# Mutations at the interface of a nanobody and a PepSY domain-containing protein

A threonine near the end of a helix stood out on the target, a PepSY domain-containing protein, because the starting nanobody met it with both hydrogen bonds and nonpolar packing.

Target sequence: MKMKYTVITAAAAALIATAGLSAPALATGKMTCDAGPQASWKARAELEAALVTLGWTVKKSKVDGGCYEVYGTTPEGEQVEAYFHPVTLEKLLVSRRGKVLFRKQ

Starting nanobody: QLQLVESGGGLVQPGGSLRLSCEASGFTVSSYNMAWYRQAPGKQRELVAFILSSGSTGYADSVKGRFTISRDNAKNTVYLQMNSLRPEDTAIYYCAKVSEDAYGAYYFYWGKGTPVTVSS

Backbone model:
């Protein structure tokens, strides 16, 4: 069976959408997320496993500003801070020393 | 069309060994990062081992020293050698290919799974 796993798993709690106040990425390379109740979040360990399987090195991860923040090295060798949405696990912002390398449109 | 077919699972006593195979078609395994995951009843699917296209490997702490991931490029196959098996290793084992789409979403391509039962 083929299973497509887009970092979005269908969650029954997705019916209650809080107003998305995903702050625009600032010049500092930091981010905030308004991802709603933590009961609807995917496990942070699931994010780390996906990233490692994609060739990242994960140095640490934490909740920061309501997002999952990962400090580590990309498959291309860039040492970065990266932000992921805790419900969808989408990559939102990647920065190196405050310089934005990726921003989700 | 892309396929991953796992085989080699079965019933084995504690302390025994099994070798799982994941034969891929539709792509070349050495060009991509590949992984073994497992899922026990009532639990979330968890990463067991990975092999990057570069050949670098990594393992979950629970299996380090007991499991070895490898590949045979001529057979387009990824292997998981499992030694010193324990009842806690009982699960369905899945081969996976991971990609990222143009929108930054991660895409797992899963095999059908091969069950492993470790019991006396």
């Amino acid at each position: 069976m083929k299973m497509k796993y887009t970092v979005i798993t269908a969650a029954a709690a997705a019916l209650i959408a809080t107003a998305g106040l995903s702050a625009p990425a600032l010049a500092t390379g930091k981010m905030t997320c308004d991802a709603g109740p933590q009961a609807s979040w995917k496990a942070r360990a699931e994010l780390e496993a996906a990233l490692v399987t994609l060739g990242w090195t994960v140095k640490k991860s934490k909740v920061d500003g309501g997002c999952y923040e990962v400090y580590g090295t990309t498959p291309e060798g860039e040492q970065v801070e990266a932000y992921f949405h805790p419900v969808t696990l989408e990559k939102l912002l990647v920065s190196r020393r405050g310089k934005v390398l990726f921003r989700k449109q | 069309q892309l396929q991953l077919v796992e085989s080699g699972g079965g019933l084995v006593q504690p302390g025994g060994s099994l070798r799982l195979s994941c034969e891929a078609s539709g792509f070349t395994v050495s060009s991509y990062n590949m992984a073994w995951y497992r899922q026990a009843p009532g639990k979330q699917r968890e990463l067991v081992a990975f092999i990057l296209s570069s050949g670098s490997t990594g393992y979950a702490d629970s299996v380090k020293g007991r499991f070895t991931i490898s590949r045979d490029n001529a057979k387009n196959t990824v292997y998981l050698q499992m030694n010193s098996l324990r009842p806690e290793d009982t699960a369905i084992y899945y081969c996976a290919k991971v990609s990222e789409d143009a929108y930054g979403a991660y895409y797992f391509y899963w095999g059908k799974g091969t069950p492993v039962t470790v019991s006396s």

Both chains were numbered sequentially, without an antibody numbering scheme. The binder's framework and complementarity-determining regions (CDRs) gathered around that threonine, T53, and its neighbours, while binder E100 formed a salt bridge with target K91. All complexes were modelled, and the binding outcomes were predictions drawn from them rather than measurements. Each step mutated the parent, meaning the best design so far.

## V98→I and A105→D

In the binder's CDR3, V98 rested against target T53 and L54, while A105 had no lasting contact. The double mutant was expected to bind less avidly than the parent. It could not be placed reliably, and neither mutation could be blamed alone.

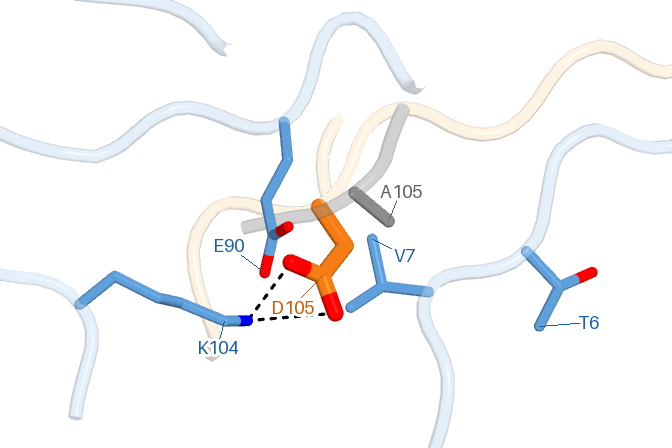
A105→D near target E90 and K104, with the old side chain gray, the new one orange and target residues blue. These views use one predicted model apiece and draw its polar contacts as dashes; the text follows the consensus of the predictions, so the two can differ.

## N33→L

N33, in CDR1, hydrogen-bonded to the backbone of target T53 and L54. With leucine, predicted binding was looser than the parent's. No dependable pose emerged, plausibly because a hydrocarbon side chain cannot replace an amide's hydrogen bonds.

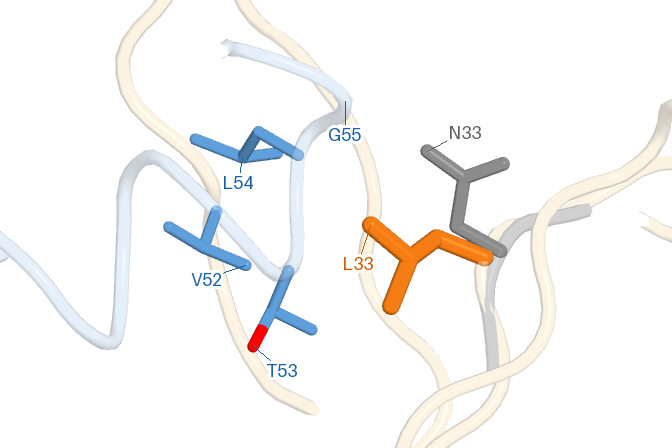
N33→L overlaid on the parent's pose, beside target V52 to G55.

## F108→T

The ring of CDR3 residue F108 lay against target A50. The predicted change with threonine was a decrease in binding. The mutant's placement was uncertain, and the shorter side chain may have left A50 uncovered.

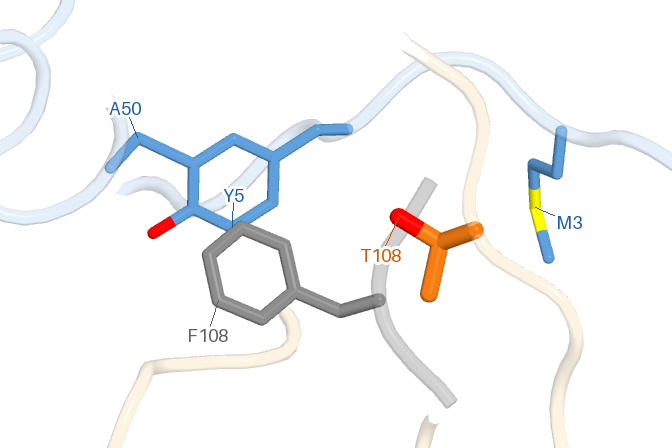
F108→T near target M3, Y5 and A50.

## A35→T

A35, in CDR1, only grazed target T53. Carrying threonine, the nanobody was predicted to be a weaker binder than the parent. It had no well-defined pose, perhaps because a branched side chain crowded the helix.

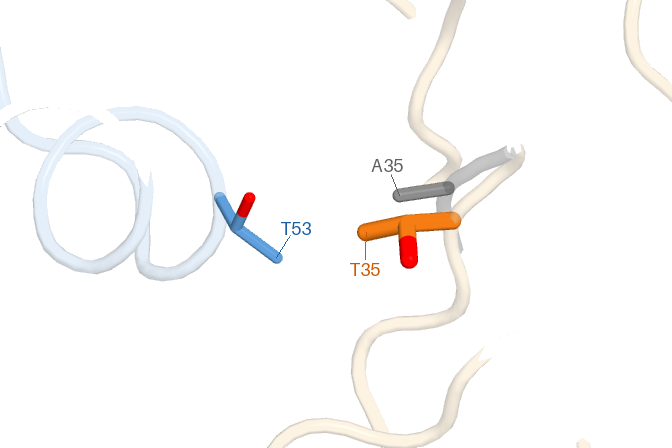
A35→T beside target T53.

## Y103→S

Despite its size, Y103 in CDR3 merely brushed target K104. The serine mutant was expected to bind far more avidly, and became the parent.

S103 lightly touched target F102 and K104, and the pose shifted. Binder L47 gained packing against target T53, while binder N33 and Y37 lost their hydrogen bonds to the L54 backbone and T53, respectively. These contacts did not explain so large a gain, although removing the ring may have let the loop settle better.

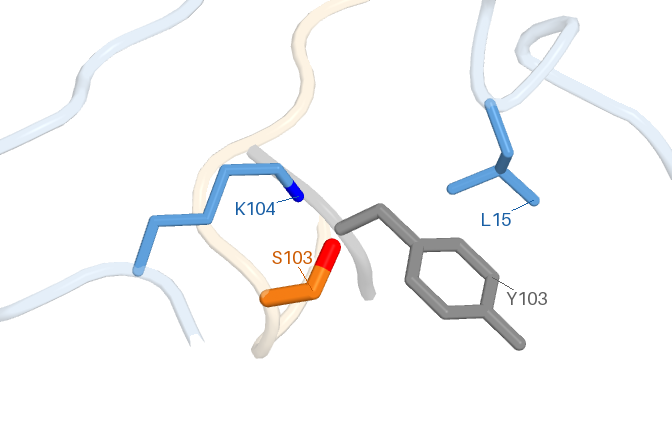
Y103→S near target L15 and K104, with the old binder overlaid on the new pose.

## F50→D and F108→W

F50 in CDR2 covered target V52, and binder F108 covered target A50. Modelled binding of the double mutant was far looser than the parent's, with no reliable pose. Burying a carboxylate against valine could have been costly, as could fitting a larger ring, but the effects were not separated.

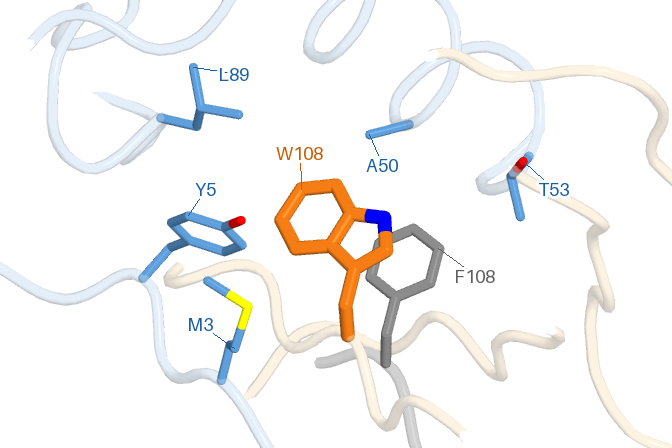
F108→W near target A50, T53 and L89.

## S103→D

Binder S103 made glancing contact with target F102 and K104. Aspartate brought a large predicted decrease in binding, and its placement was unresolved. A nearby lysine does not guarantee a salt bridge, and the carboxylate may have lost water without finding a partner.

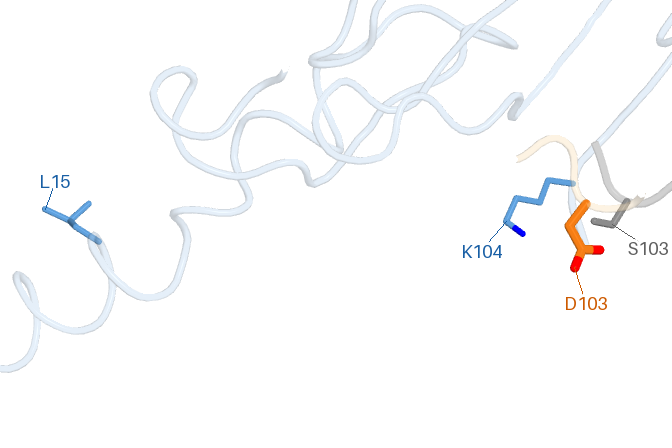
S103→D near target L15 and K104.

## S103→D and Y106→K

The same aspartate was combined with a mutation of binder Y106, which leaned on target A50 and L54. Carrying both, the nanobody was predicted to be a far weaker binder than the parent, and lacked a trustworthy pose. S103→D alone had already produced a large loss, so the lysine's contribution was unknown.

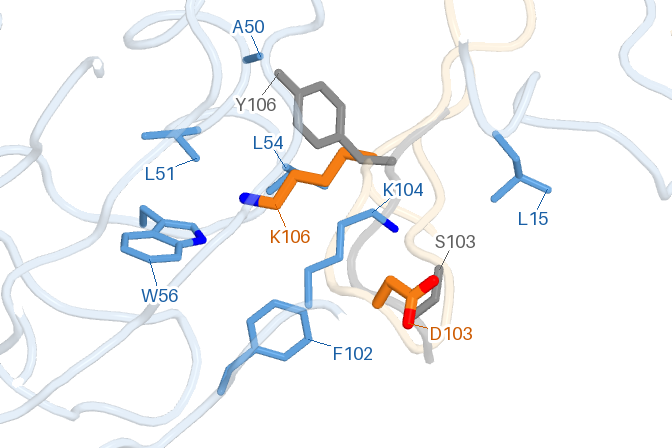
Y106→K and S103→D overlaid on the parent's pose, near target A50, L54, F102 and K104.

## V98→L

Binder V98 sat against target T53 and L54. With leucine, the binder was expected to bind far less avidly than the parent. No convincing pose was found. Both residues are hydrophobic, so leucine's extra length or different branching was the likely difficulty.

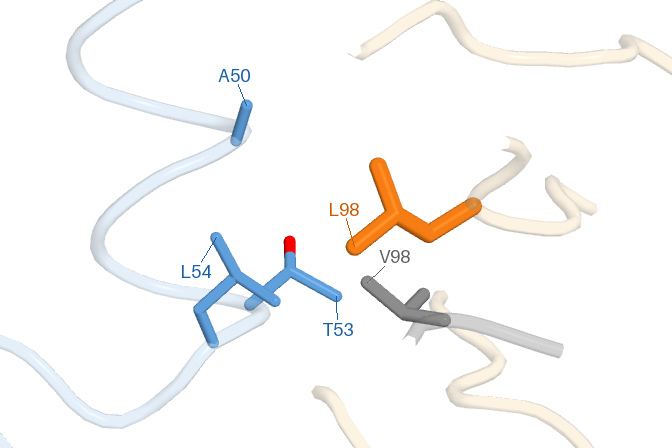
V98→L beside target A50, T53 and L54.

## A105→N

Binder A105 had no consistent partner on the target. With asparagine, predicted binding was tighter, and the mutation joined S103 in the parent. N105 hydrogen-bonded to target K104, suggesting that the neutral amide put an idle position to use.

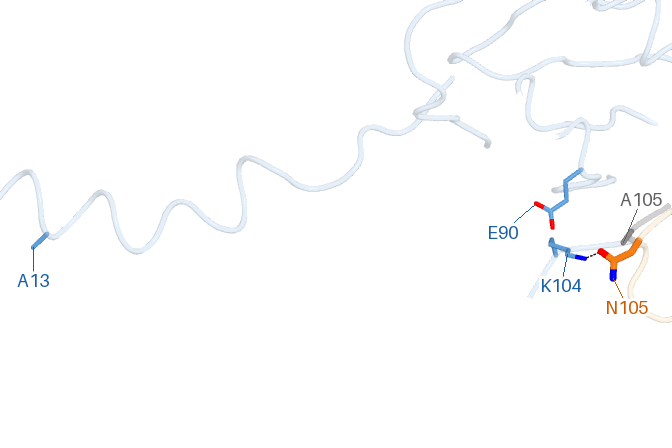
A105→N near target A13, E90 and K104.

## V98→H

Histidine replaced the binder valine that lay on target T53 and L54. The computed change was a large decrease in binding, and the complex was poorly defined. A bulky, polar ring probably suited this close packing no better than leucine had.

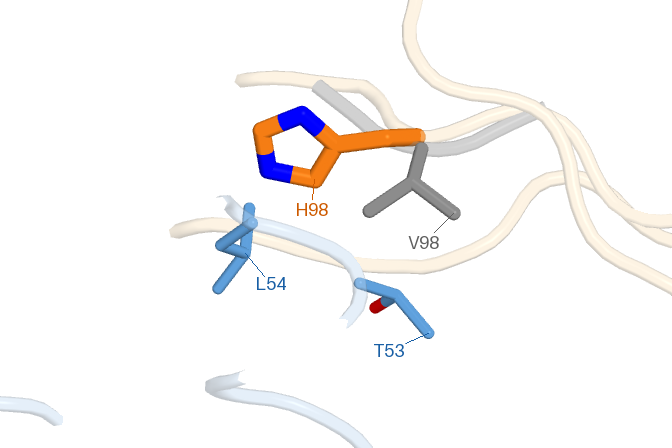
V98→H overlaid on the parent's pose, beside target T53 and L54.

## A35→N

Binder A35 was just within reach of target T53. Carrying asparagine, the nanobody was predicted to be a far weaker binder than the parent. It could not be positioned with confidence, and as with threonine, lack of room was a plausible cause.

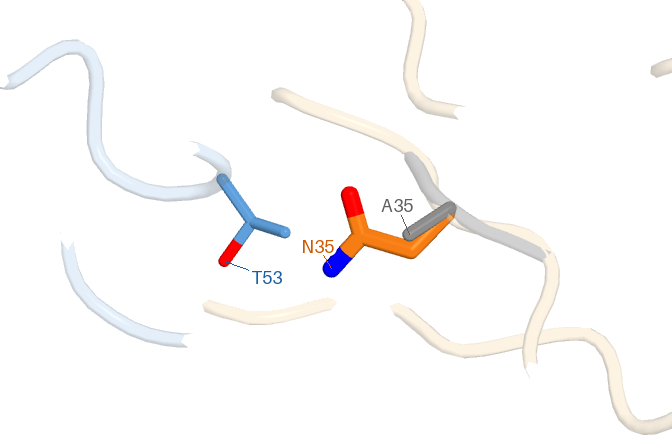
A35→N overlaid on the parent's pose, beside target T53.

## N105→D

Binder N105 hydrogen-bonded to target K104. The aspartate mutant was expected to bind far less avidly than the parent, and its pose was uncertain. Aspartate resembles asparagine in shape, so the loss pointed to its charge, possibly repelled by target E90, or to the missing hydrogen-bond donor.

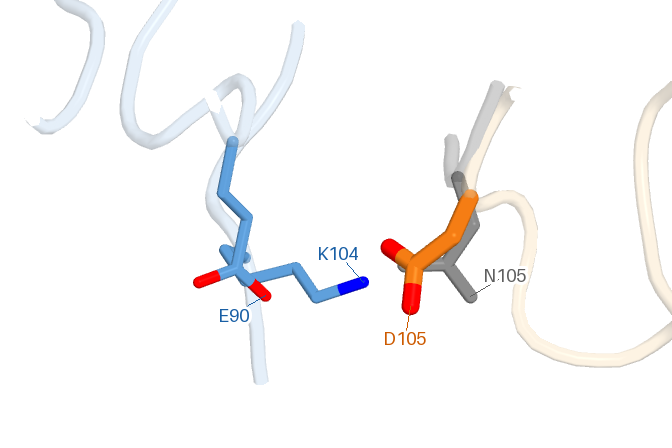
N105→D overlaid on the parent's pose, near target E90 and K104.

## N105→L

Leucine next replaced the binder amide bonded to target K104. Modelled binding was looser than the parent's. The pose moved, and L105 only skimmed target T88 and E90, which probably did not repay the lost hydrogen bond.

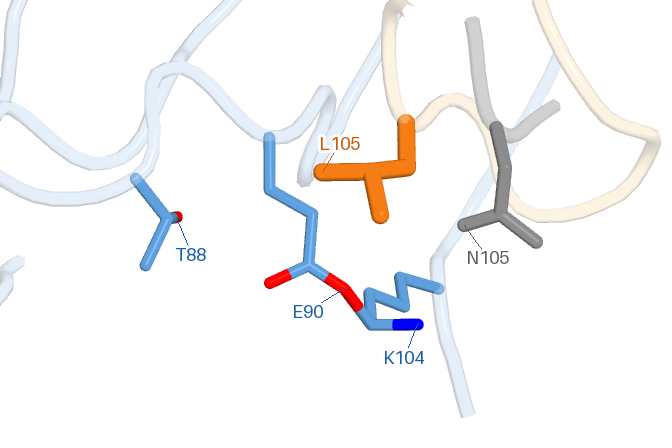
N105→L near target T88, E90 and K104.

## S103→G and Y106→I

Binder S103 grazed target F102 and K104, while binder Y106 by now rested on target L54. The predicted change for the pair was an increase in binding, and both were carried forward.

The G103 backbone hydrogen-bonded to target K104, and I106 kept the L54 contact. Binder E100 gained packing against L54, and binder G104 formed a backbone-to-backbone hydrogen bond with target K91. Glycine's flexibility and isoleucine's smaller bulk may have let CDR3 lie closer, though neither could be credited alone.

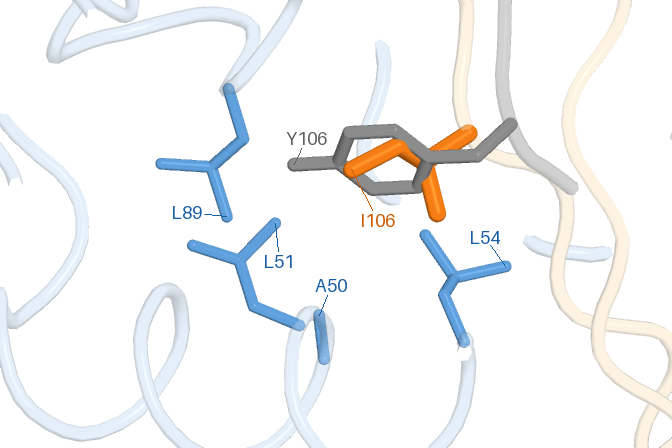
Y106→I near target A50, L51, L54 and L89, with the old binder overlaid on the new pose.

## F50→M and S99→M

Binder F50 now covered target V52 and T53, and S99 in CDR3 brushed target L54. Carrying both methionines, the nanobody was predicted to be a weaker binder than the parent.

Each methionine kept its predecessor's contacts. Binder N33 regained its bond to the L54 backbone, and binder Y37 packed against target A49 and bonded to its backbone, but binder L47 left T53. This exchange did not clearly explain the loss.

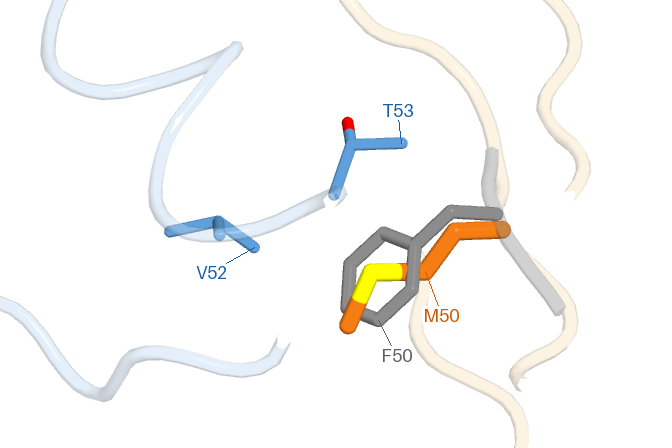
F50→M beside target V52 and T53.

## F50→S

Serine replaced the binder ring lying over target V52 and T53. The mutant was expected to bind less avidly than the parent.

S50 made no stable contact, and the pose shifted. Binder L47 moved from target T53 to V52, while binder N33 and Y37 hydrogen-bonded to the L54 backbone and T53, respectively. These bonds apparently could not compensate for the ring's packing.

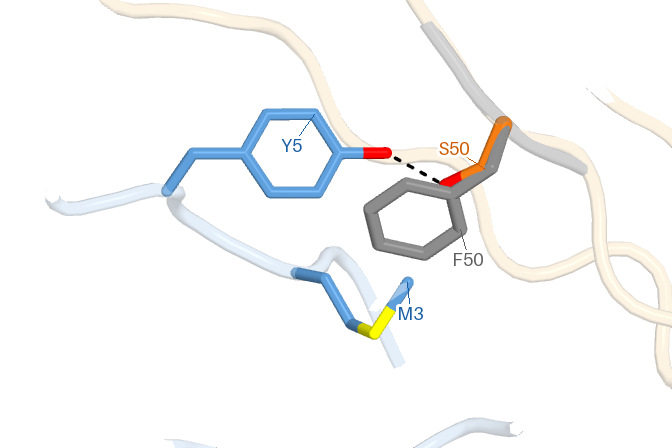
F50→S near target M3 and Y5, with the old binder overlaid on the new pose.

## F108→T and Y109→M

Binder F108 lay against target A50, whereas its neighbour Y109 had no persistent contact. Predicted binding was about on par with the parent, which was retained.

Neither new residue held a target contact, but in a shifted pose binder N33, Y37 and L47 packed against target T53, A49 and Y5, respectively. This may have offset the missing ring. The contrast with F108→T alone could have reflected either Y109→M or the remodelled CDR3.

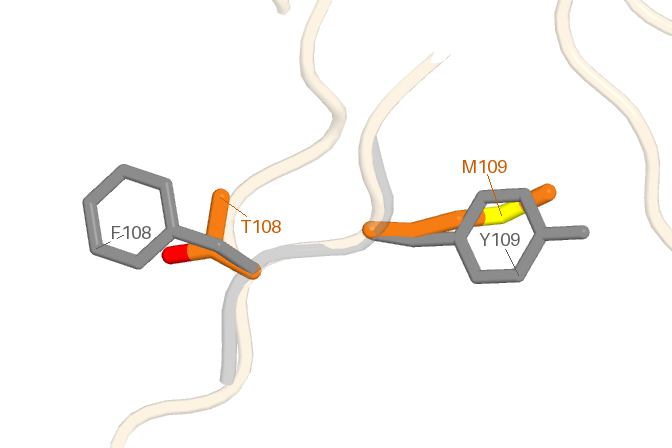
F108→T and Y109→M, with the old binder overlaid on the new pose and no target residue close enough to draw.

## The resulting design and the preferences of the site

The best design arose from S103→G with Y106→I. It differed from the start by Y103→G, A105→N and Y106→I, and was predicted to bind far more strongly, through a confidently modelled interface.

Final nanobody: QLQLVESGGGLVQPGGSLRLSCEASGFTVSSYNMAWYRQAPGKQRELVAFILSSGSTGYADSVKGRFTISRDNAKNTVYLQMNSLRPEDTAIYYCAKVSEDAGGNIYFYWGKGTPVTVSS

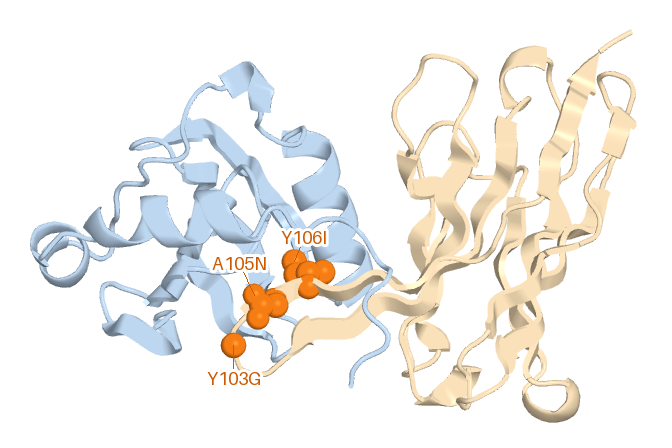
The final complex, with the target pale blue, the binder pale orange and side chains that differ from the start as orange spheres.

The predictions favored a close, largely nonpolar cover over the target stretch from A49 to G55, supplied by binder L47, F50, L52, V98, I106 and F108. Phenylalanine was preferred at 50 and compact valine at 98, whereas the ring at 108 was dispensable in one setting. Binder N33 anchored this cover to the T53 backbone, and E100, never mutated, paired with target K91.

Beside target K91 and K104, the predictions favored a small, uncharged stretch of CDR3, with glycines at 103 and 104 offering backbone hydrogen bonds and asparagine at 105 offering an amide. They disfavored larger residues at binder positions 35 and 98, leucine in place of the amides at 33 and 105, and aspartate at 103 or 105, despite the neighbouring target lysine.